Interviewer: What is the starting design, and how does it sit? The target is the gamma-butyrobetaine hydroxylase-like N-terminal domain-containing protein from Lacipirellulaceae: MSIISAPRDVQALRGESVLRIVWPDREDRLAFRFARGECQCAQCVNEWTGARILDPETVPLDITIEQMELVGAYAVRIHWSDGHQSGLYTWERLRKLGEQSTSSGSAS

The binder is this nanobody: QVQLQESGGGLVQPGGSLRLSCAASGSDSILDAMGWYRQPPGKQREWVATIDSEGLIMYADSVKGRFAISRDNAKNTVYLQMNDLKPEDTAVYYCNAWDGYEESWGQGTQVTVSS

Here is the predicted structure of the unmutated complex.
Amino acid sequence: MSIISAPRDVQALRGESVLRIVWPDREDRLAFRFARGECQCAQCVNEWTGARILDPETVPLDITIEQMELVGAYAVRIHWSDGHQSGLYTWERLRKLGEQSTSSGSAS
Amino acid sequence: QVQLQESGGGLVQPGGSLRLSCAASGSDSILDAMGWYRQPPGKQREWVATIDSEGLIMYADSVKGRFAISRDNAKNTVYLQMNDLKPEDTAVYYCNAWDGYEESWGQGTQVTVSS
Repeated sequence: MSIISAPRDVQALRGESVLRIVWPDREDRLAFRFARGECQCAQCVNEWTGARILDPETVPLDITIEQMELVGAYAVRIHWSDGHQSGLYTWERLRKLGEQSTSSGSAS
Repeated sequence: QVQLQESGGGLVQPGGSLRLSCAASGSDSILDAMGWYRQPPGKQREWVATIDSEGLIMYADSVKGRFAISRDNAKNTVYLQMNDLKPEDTAVYYCNAWDGYEESWGQGTQVTVSS
């Protein structure tokens, strides 16, 4: 887990409102609103206390990704349609979010 | 400290092609990512394309299908093949690179697309 391979592909599927991540061993699909609500940048989370600054309920239902860019070999920066551009998502973070989404899908 | 030097800019007619190069020095290791940004006249710098050390590539929507990024890891050099150039592509093109969490920028090369 701490040695996470880079994905083979990362796609913003705007028609489905889904971030698709193709790993060597699996595929994950993250709803845009979920991914935006999980941003860990200093504007969204107090880095010292871990307290959430961003209220996920305030994320627009129609939030979308306007642009993504690679940051080093370890992350993607996502430019959200609400103007938020400071969100870095490491491959390790994205993998954990994908696994979290799969685990939570078993209950209604 | 990584130093980046762009080359390959110039004046070209609409529909033409140019190939930009950016050579990195000051690091003995393969850089984690290399890419291109551009600054059109009177506008903010905008991202164009990035390629990481594993070969993952992303492009801005405005250049998909016309531009191709590649790299030569042995030379720590990134290339941008620009085809079907349009007046809107006129800008100073900047190379950038990542070594760990440290970002470096080149000084830029002018690309002018004019009839």

Designer: All structures and binding outcomes here are computed, with no measured affinities behind them. Numbering runs sequentially along each chain, without an antibody scheme.

The binder covers the target's stretch from Gln67 to Tyr74. In CDR1, Asp32 meets target Ala73 and Ala33 meets Gly72. CDR2 gathers Thr50, Leu56 and Met58 around target Leu70. CDR3 lays Trp98 on target Val71 and Gly72, and Tyr101 on Tyr74. From the framework, Trp47 covers target Gln67 to Glu69, and Asp61 forms a salt bridge with target Arg14.

Interviewer: The first trial edits the binder with Glu54Tyr/Gly100Val. The old residues only graze target Ala6 and Tyr74, respectively. What happens?

Designer: Predicted affinity increases, making this the template, the best design so far. Tyr54 rests on Ala6, while Val100 stays peripheral. Binder Trp98 gains target Tyr74, and Asp32 loosens from Ala73. The new ring plausibly buries more surface, though neither edit is isolated.

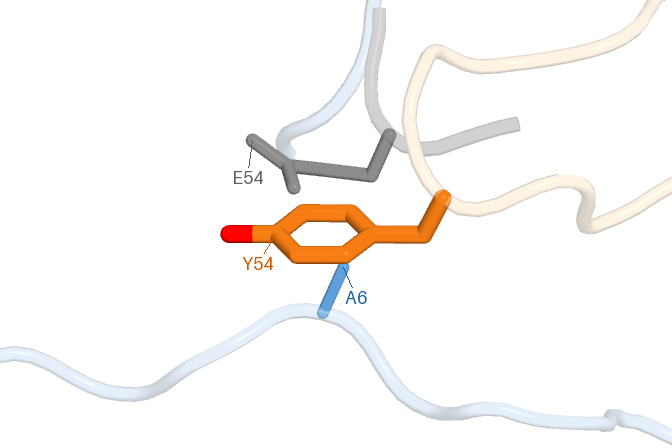
Glu54Tyr beside target Ala6, with the old side chain gray, the new one orange and target residues blue. Only one of the repeated predictions is pictured each time, with dashes for its possible hydrogen bonds; the discussion ignores those that don't recur across predictions.

Interviewer: What about Tyr54Glu/Trp98Tyr/Val100Gly? It reverses both edits and replaces the tryptophan lying across target Val71, Gly72 and Tyr74.

Designer: A large predicted loss, with no reliable pose. Only Tyr98 distinguishes this from the start, so its hydroxyl may suit that nonpolar patch poorly.

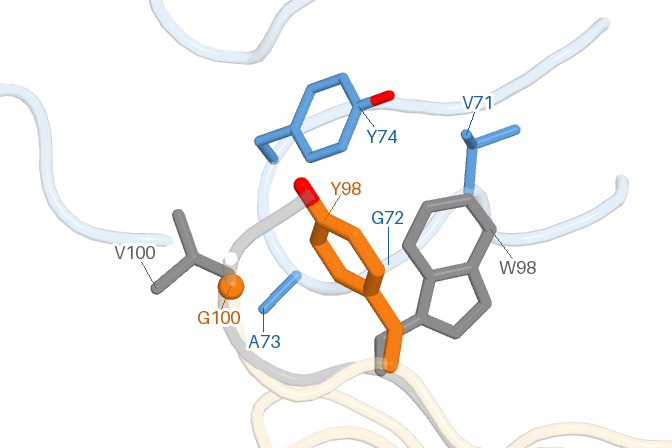
Trp98Tyr/Val100Gly overlaid on the template's pose, near target Val71 to Tyr74.

Interviewer: And Ala33Val/Leu56Arg/Tyr101Arg? Ala33 touches target Gly72, Leu56 meets Asp9, Leu70 and Trp91, and Tyr101 meets Tyr74.

Designer: By the model, it is far less likely to bind, and its placement is uncertain. A long, charged side chain may fit badly in leucine's largely hydrophobic site, but any of the edits could contribute.

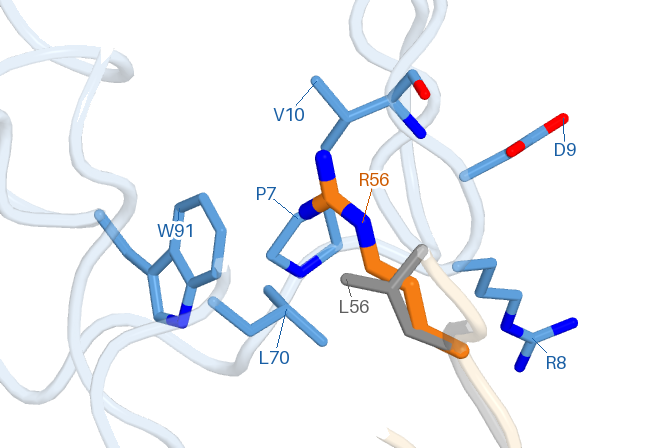
Leu56Arg overlaid on the template's pose, near target Asp9, Leu70 and Trp91.

Interviewer: How does Thr50Gly/Trp98Phe/Tyr101Arg fare? Thr50 leans on target Leu70, Trp98 on Val71, Gly72 and Tyr74, and Tyr101 on Tyr74.

Designer: Predicted affinity increases greatly, and this becomes the template. Phe98 and Arg101 keep their predecessors' partners, Gly50 just brushes Leu70, and Tyr54 gains target Ala73. Binder Trp47, Leu56 and Met58 lose target Gln67, Leu70 and Val76, respectively. The contacts don't explain the gain, though smaller residues at 50 and 98 might let the surfaces settle together.

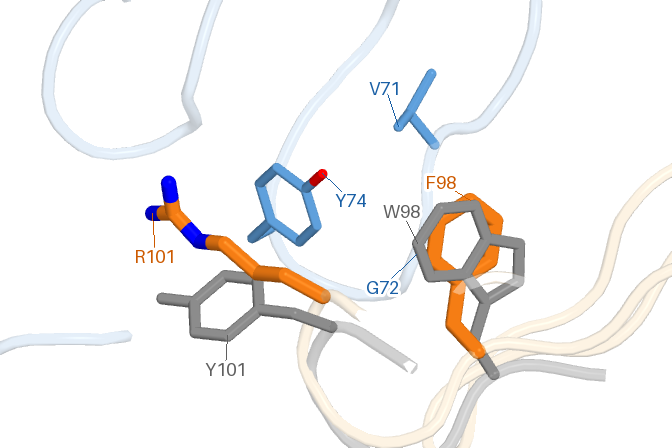
Trp98Phe/Tyr101Arg with target Val71, Gly72 and Tyr74.

Interviewer: Asp52Ala/Leu56Lys changes the aspartate against target Ala73 and the leucine against Asp9 and Trp91. What follows?

Designer: The pair is computed to be strongly unfavorable, without a dependable structure. Lysine could in principle pair with Asp9, but leucine's nonpolar shape may matter more, as may a polar group at 52.

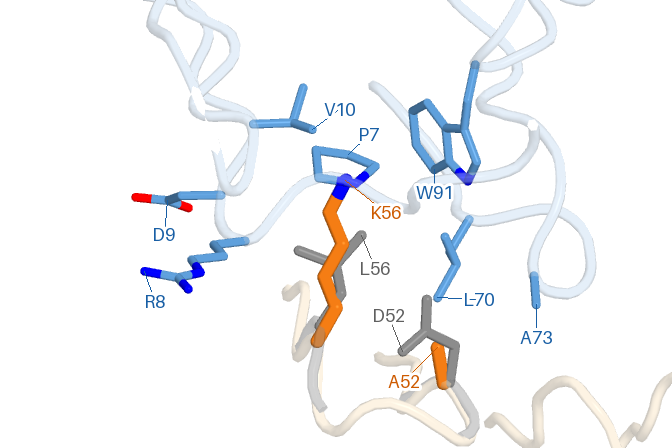
Asp52Ala/Leu56Lys overlaid on the template's pose, near target Asp9, Ala73 and Trp91.

Interviewer: Take Gly50Tyr/Asp52Met/Tyr54Trp. Gly50 skims target Leu70, Asp52 touches Ala73, and Tyr54 spans Ala6 and Ala73.

Designer: Predicted affinity decreases sharply, and the pose is unresolved. Every replacement is larger, so crowding in CDR2 is a reasonable guess.

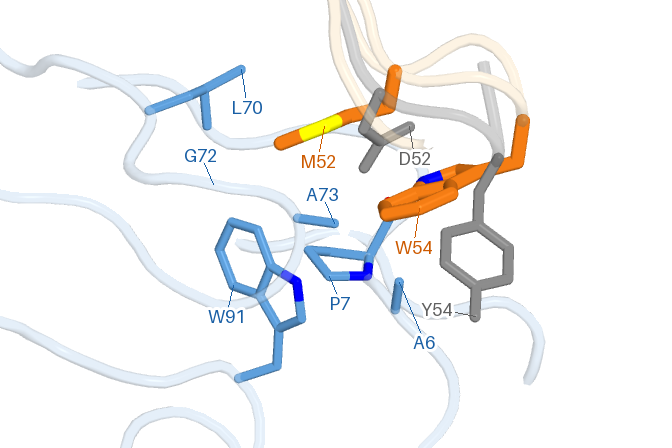
Asp52Met/Tyr54Trp with target Ala6, Ala73 and Trp91.

Interviewer: What of Tyr54Leu/Leu56Tyr? It swaps the tyrosine on target Ala6 and Ala73 with the leucine on Asp9 and Trp91.

Designer: The predicted loss is large, and no clear placement emerges. Composition is unchanged, which suggests that shape at each site matters more than overall hydrophobicity.

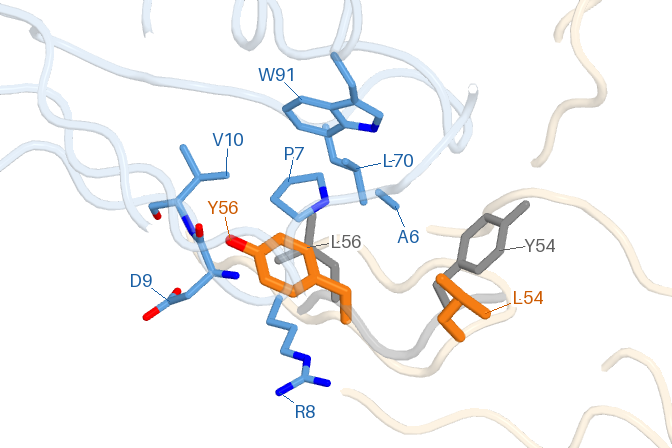
Tyr54Leu/Leu56Tyr overlaid on the template's pose, near target Ala6, Asp9 and Trp91.

Interviewer: And Tyr54Ala/Leu56Gln, starting from those same contacts?

Designer: Binding is much less likely, by the model, with no trustworthy pose. Alanine removes the ring and glutamine adds polarity, probably sacrificing hydrophobic burial.

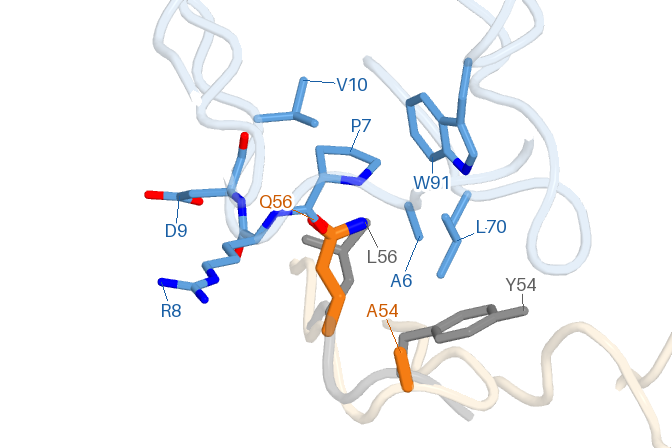
Tyr54Ala/Leu56Gln overlaid on the template's pose, near target Ala6, Asp9 and Trp91.

Interviewer: In Asp32Leu/Arg101Asn, the old aspartate grazes target Ala73 and the arginine lies against Tyr74. What is the result?

Designer: Predicted affinity decreases steeply, leaving the contacts uncertain. Asparagine lacks arginine's reach and positive charge, both useful against an aromatic ring, although Leu32 could also be responsible.

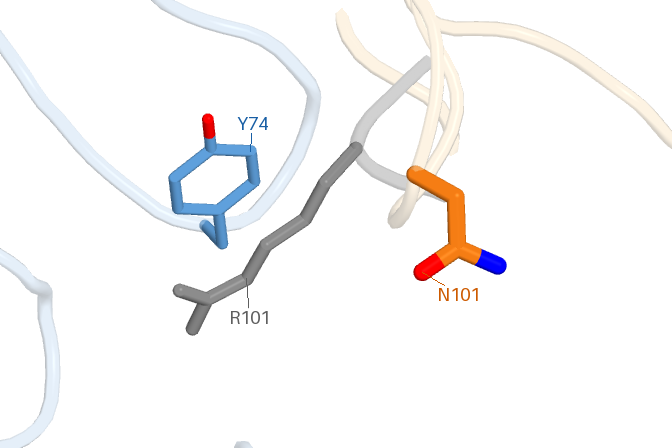
Arg101Asn overlaid on the template's pose, near target Tyr74.

Interviewer: Consider Asp32Glu/Tyr54Val/Arg101Lys. Asp32 is near target Ala73, Tyr54 on Ala6 and Ala73, and Arg101 on Tyr74.

Designer: It is computed to be very unfavorable. Glu32 still grazes Ala73 and Lys101 keeps Tyr74, but Val54 loses Ala73 and hardly reaches Ala6. That points toward the missing ring without isolating it.

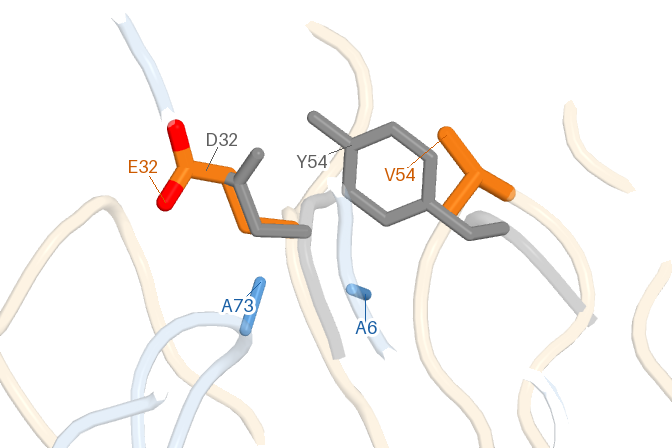
Asp32Glu/Tyr54Val with target Ala6 and Ala73.

Interviewer: How about Ile51Tyr/Tyr54Phe/Arg101Pro? Ile51 brushes target Leu70, Tyr54 covers both alanines, and Arg101 meets Tyr74.

Designer: That brings a large predicted loss and no settled pose. Phenylalanine lacks tyrosine's hydroxyl, Tyr51 adds bulk, and proline restricts the CDR3 backbone. Any of these might be costly.

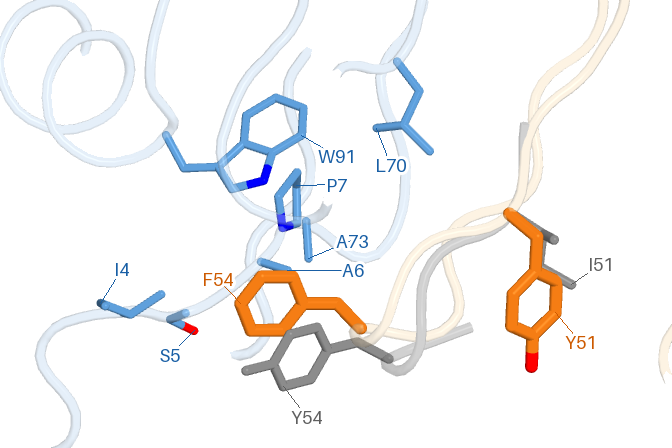
Ile51Tyr/Tyr54Phe overlaid on the template's pose, near target Ala6, Leu70, Ala73 and Trp91.

Interviewer: Asp52Gly/Arg101Ile replaces residues touching target Ala73 and Tyr74, respectively. What does the model say?

Designer: It is far less likely to bind, by the model, and cannot be placed reliably. Glycine may loosen CDR2, while isoleucine may fit the target's ring less well than arginine.

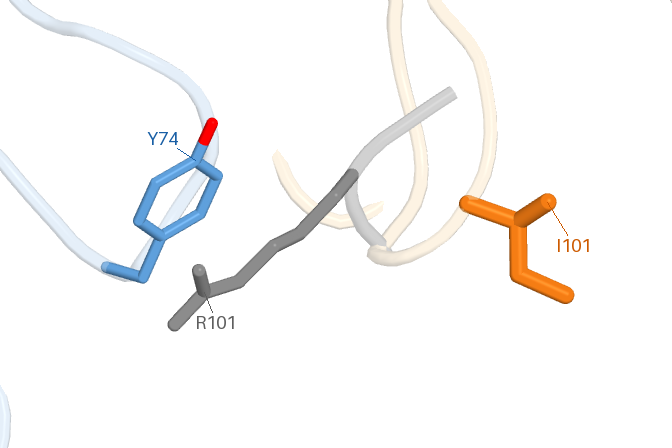
Arg101Ile overlaid on the template's pose, near target Tyr74.

Interviewer: And Gly50Asp/Leu56Phe/Phe98His? Gly50 borders target Leu70, Leu56 meets Asp9 and Trp91, and Phe98 covers Val71, Gly72 and Tyr74.

Designer: Predicted affinity decreases greatly, with the geometry in doubt. Aspartate and histidine bring polarity toward nonpolar surfaces, which is probably costly, and a ring may be too bulky at 56.

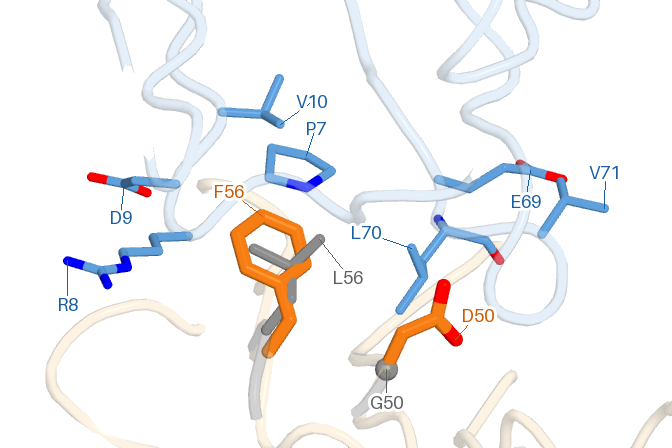
Gly50Asp/Leu56Phe overlaid on the template's pose, near target Asp9, Glu69 and Leu70.

Interviewer: What comes of Ile51Leu/Phe98Pro/Arg101Tyr? Ile51 skims target Leu70, Phe98 covers the Val71 patch, and Arg101 touches Tyr74.

Designer: A heavy predicted loss, without a credible pose. Earlier templates accommodate Tyr101, so suspicion falls more on replacing the ring at 98 with proline.

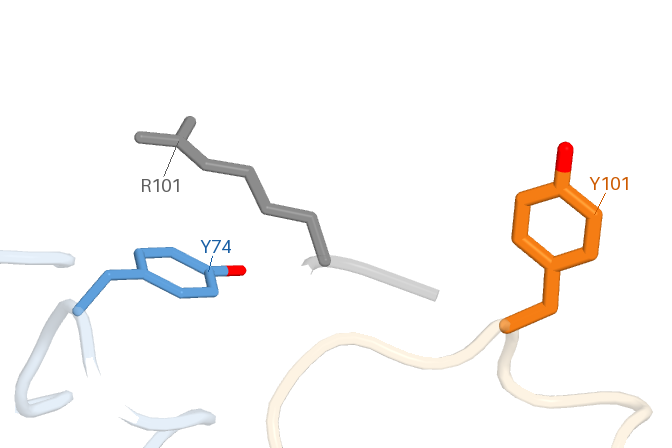
Arg101Tyr overlaid on the template's pose, near target Tyr74.

Interviewer: Gly50Leu/Phe98Trp changes the glycine beside target Leu70 and the ring on Val71, Gly72 and Tyr74. How does it do?

Designer: The combination is computed to be highly unfavorable, with no firm placement. Earlier templates accommodate Trp98, so leucine may overfill position 50, though phenylalanine may also be the better ring.

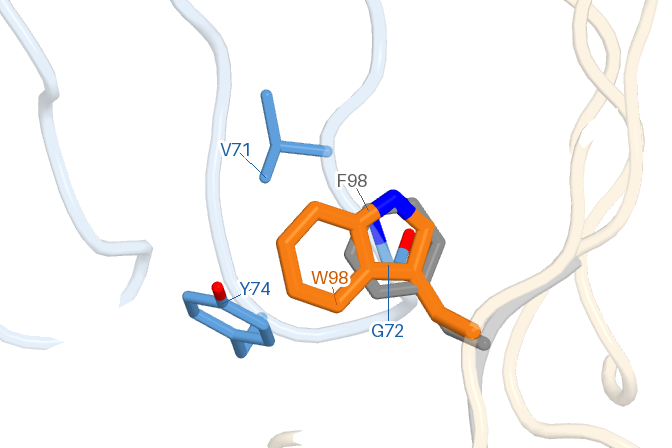
Phe98Trp overlaid on the template's pose, near target Val71, Gly72 and Tyr74.

Interviewer: What about Ala33Gly/Asp52Thr/Asp99Glu? Ala33 touches target Gly72, Asp52 touches Ala73, and Asp99 has no consistent target partner.

Designer: A predicted gain, and these edits join the template. Gly33 grazes Gly72 and Ala73, Thr52 keeps Ala73, and Glu99 remains unengaged. Binder Tyr54 now hydrogen bonds to target Trp91 and the Ala73 backbone, and Met58 regains target Val76. Less bulk at 33 or a neutral residue at 52 may help the tyrosine align.

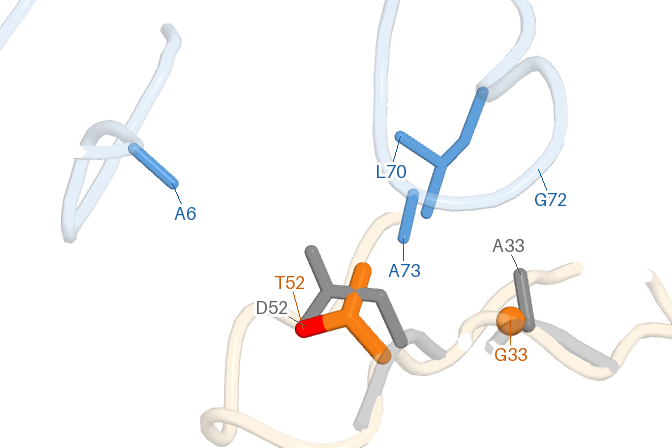
Ala33Gly/Asp52Thr with target Gly72 and Ala73.

Interviewer: And Gly50Lys/Thr52Ile/Phe98Tyr? Gly50 borders target Leu70, Thr52 meets Ala73, and Phe98 covers Val71, Gly72 and Tyr74.

Designer: Predicted affinity decreases sharply, and no pose is dependable. Bulk at 50, lost polarity at 52 and a hydroxyl at 98 all echo earlier losses, so each may contribute.

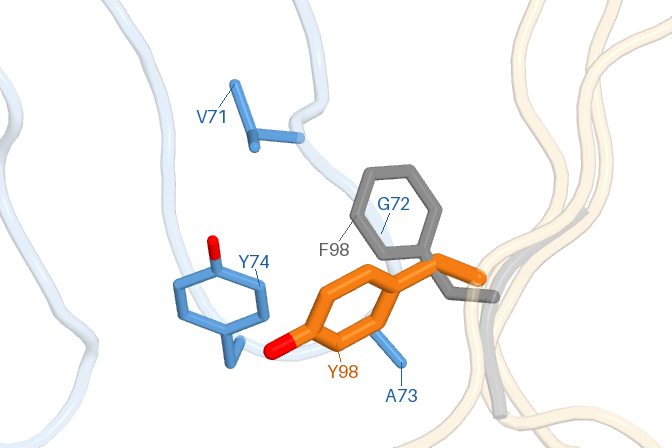
Phe98Tyr overlaid on the template's pose, near target Val71 to Tyr74.

Interviewer: Which design is best overall?

Designer: The one carrying Ala33Gly/Thr50Gly/Asp52Thr/Glu54Tyr/Trp98Phe/Asp99Glu/Gly100Val/Tyr101Arg, with a confidently modelled interface and a large predicted gain over the start: QVQLQESGGGLVQPGGSLRLSCAASGSDSILDGMGWYRQPPGKQREWVAGITSYGLIMYADSVKGRFAISRDNAKNTVYLQMNDLKPEDTAVYYCNAFEVREESWGQGTQVTVSS

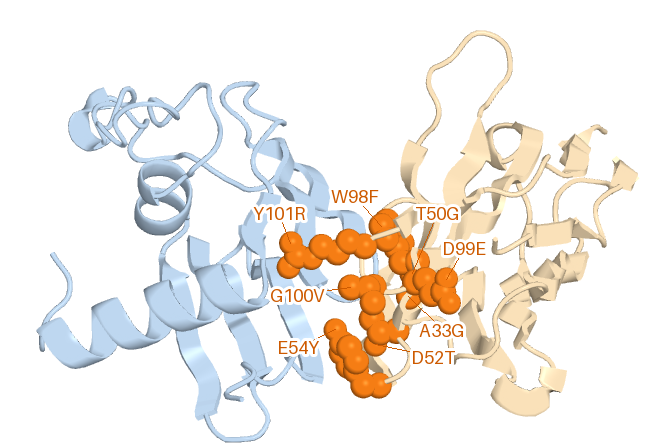
The final complex, with the target pale blue, the binder pale orange and side chains differing from the start as orange spheres.

Interviewer: What does this target want from a binder?

Designer: The predictions favor tyrosine at binder position 54, covering target Ala6 and Ala73 while hydrogen bonding to Trp91 and the Ala73 backbone. They favor leucine at 56 against target Asp9 and Trp91, a nonpolar ring at 98 over Val71, Gly72 and Tyr74, and arginine at 101 against Tyr74. Nearby, small residues seem to suit: glycine at 33 and 50, and polar threonine at 52.

Unedited binder residues complete the modelled interface. Trp47 and Met58 cover target Met68 and Leu70, Tyr37 hydrogen bonds to Glu69, and Asp61 pairs with Arg14.

The predictions argue against bulk or charge at 50, replacing Tyr54, polar or aromatic residues at 56, and tyrosine, histidine or proline at 98. Because the edits come in groups, these individual preferences remain inferences.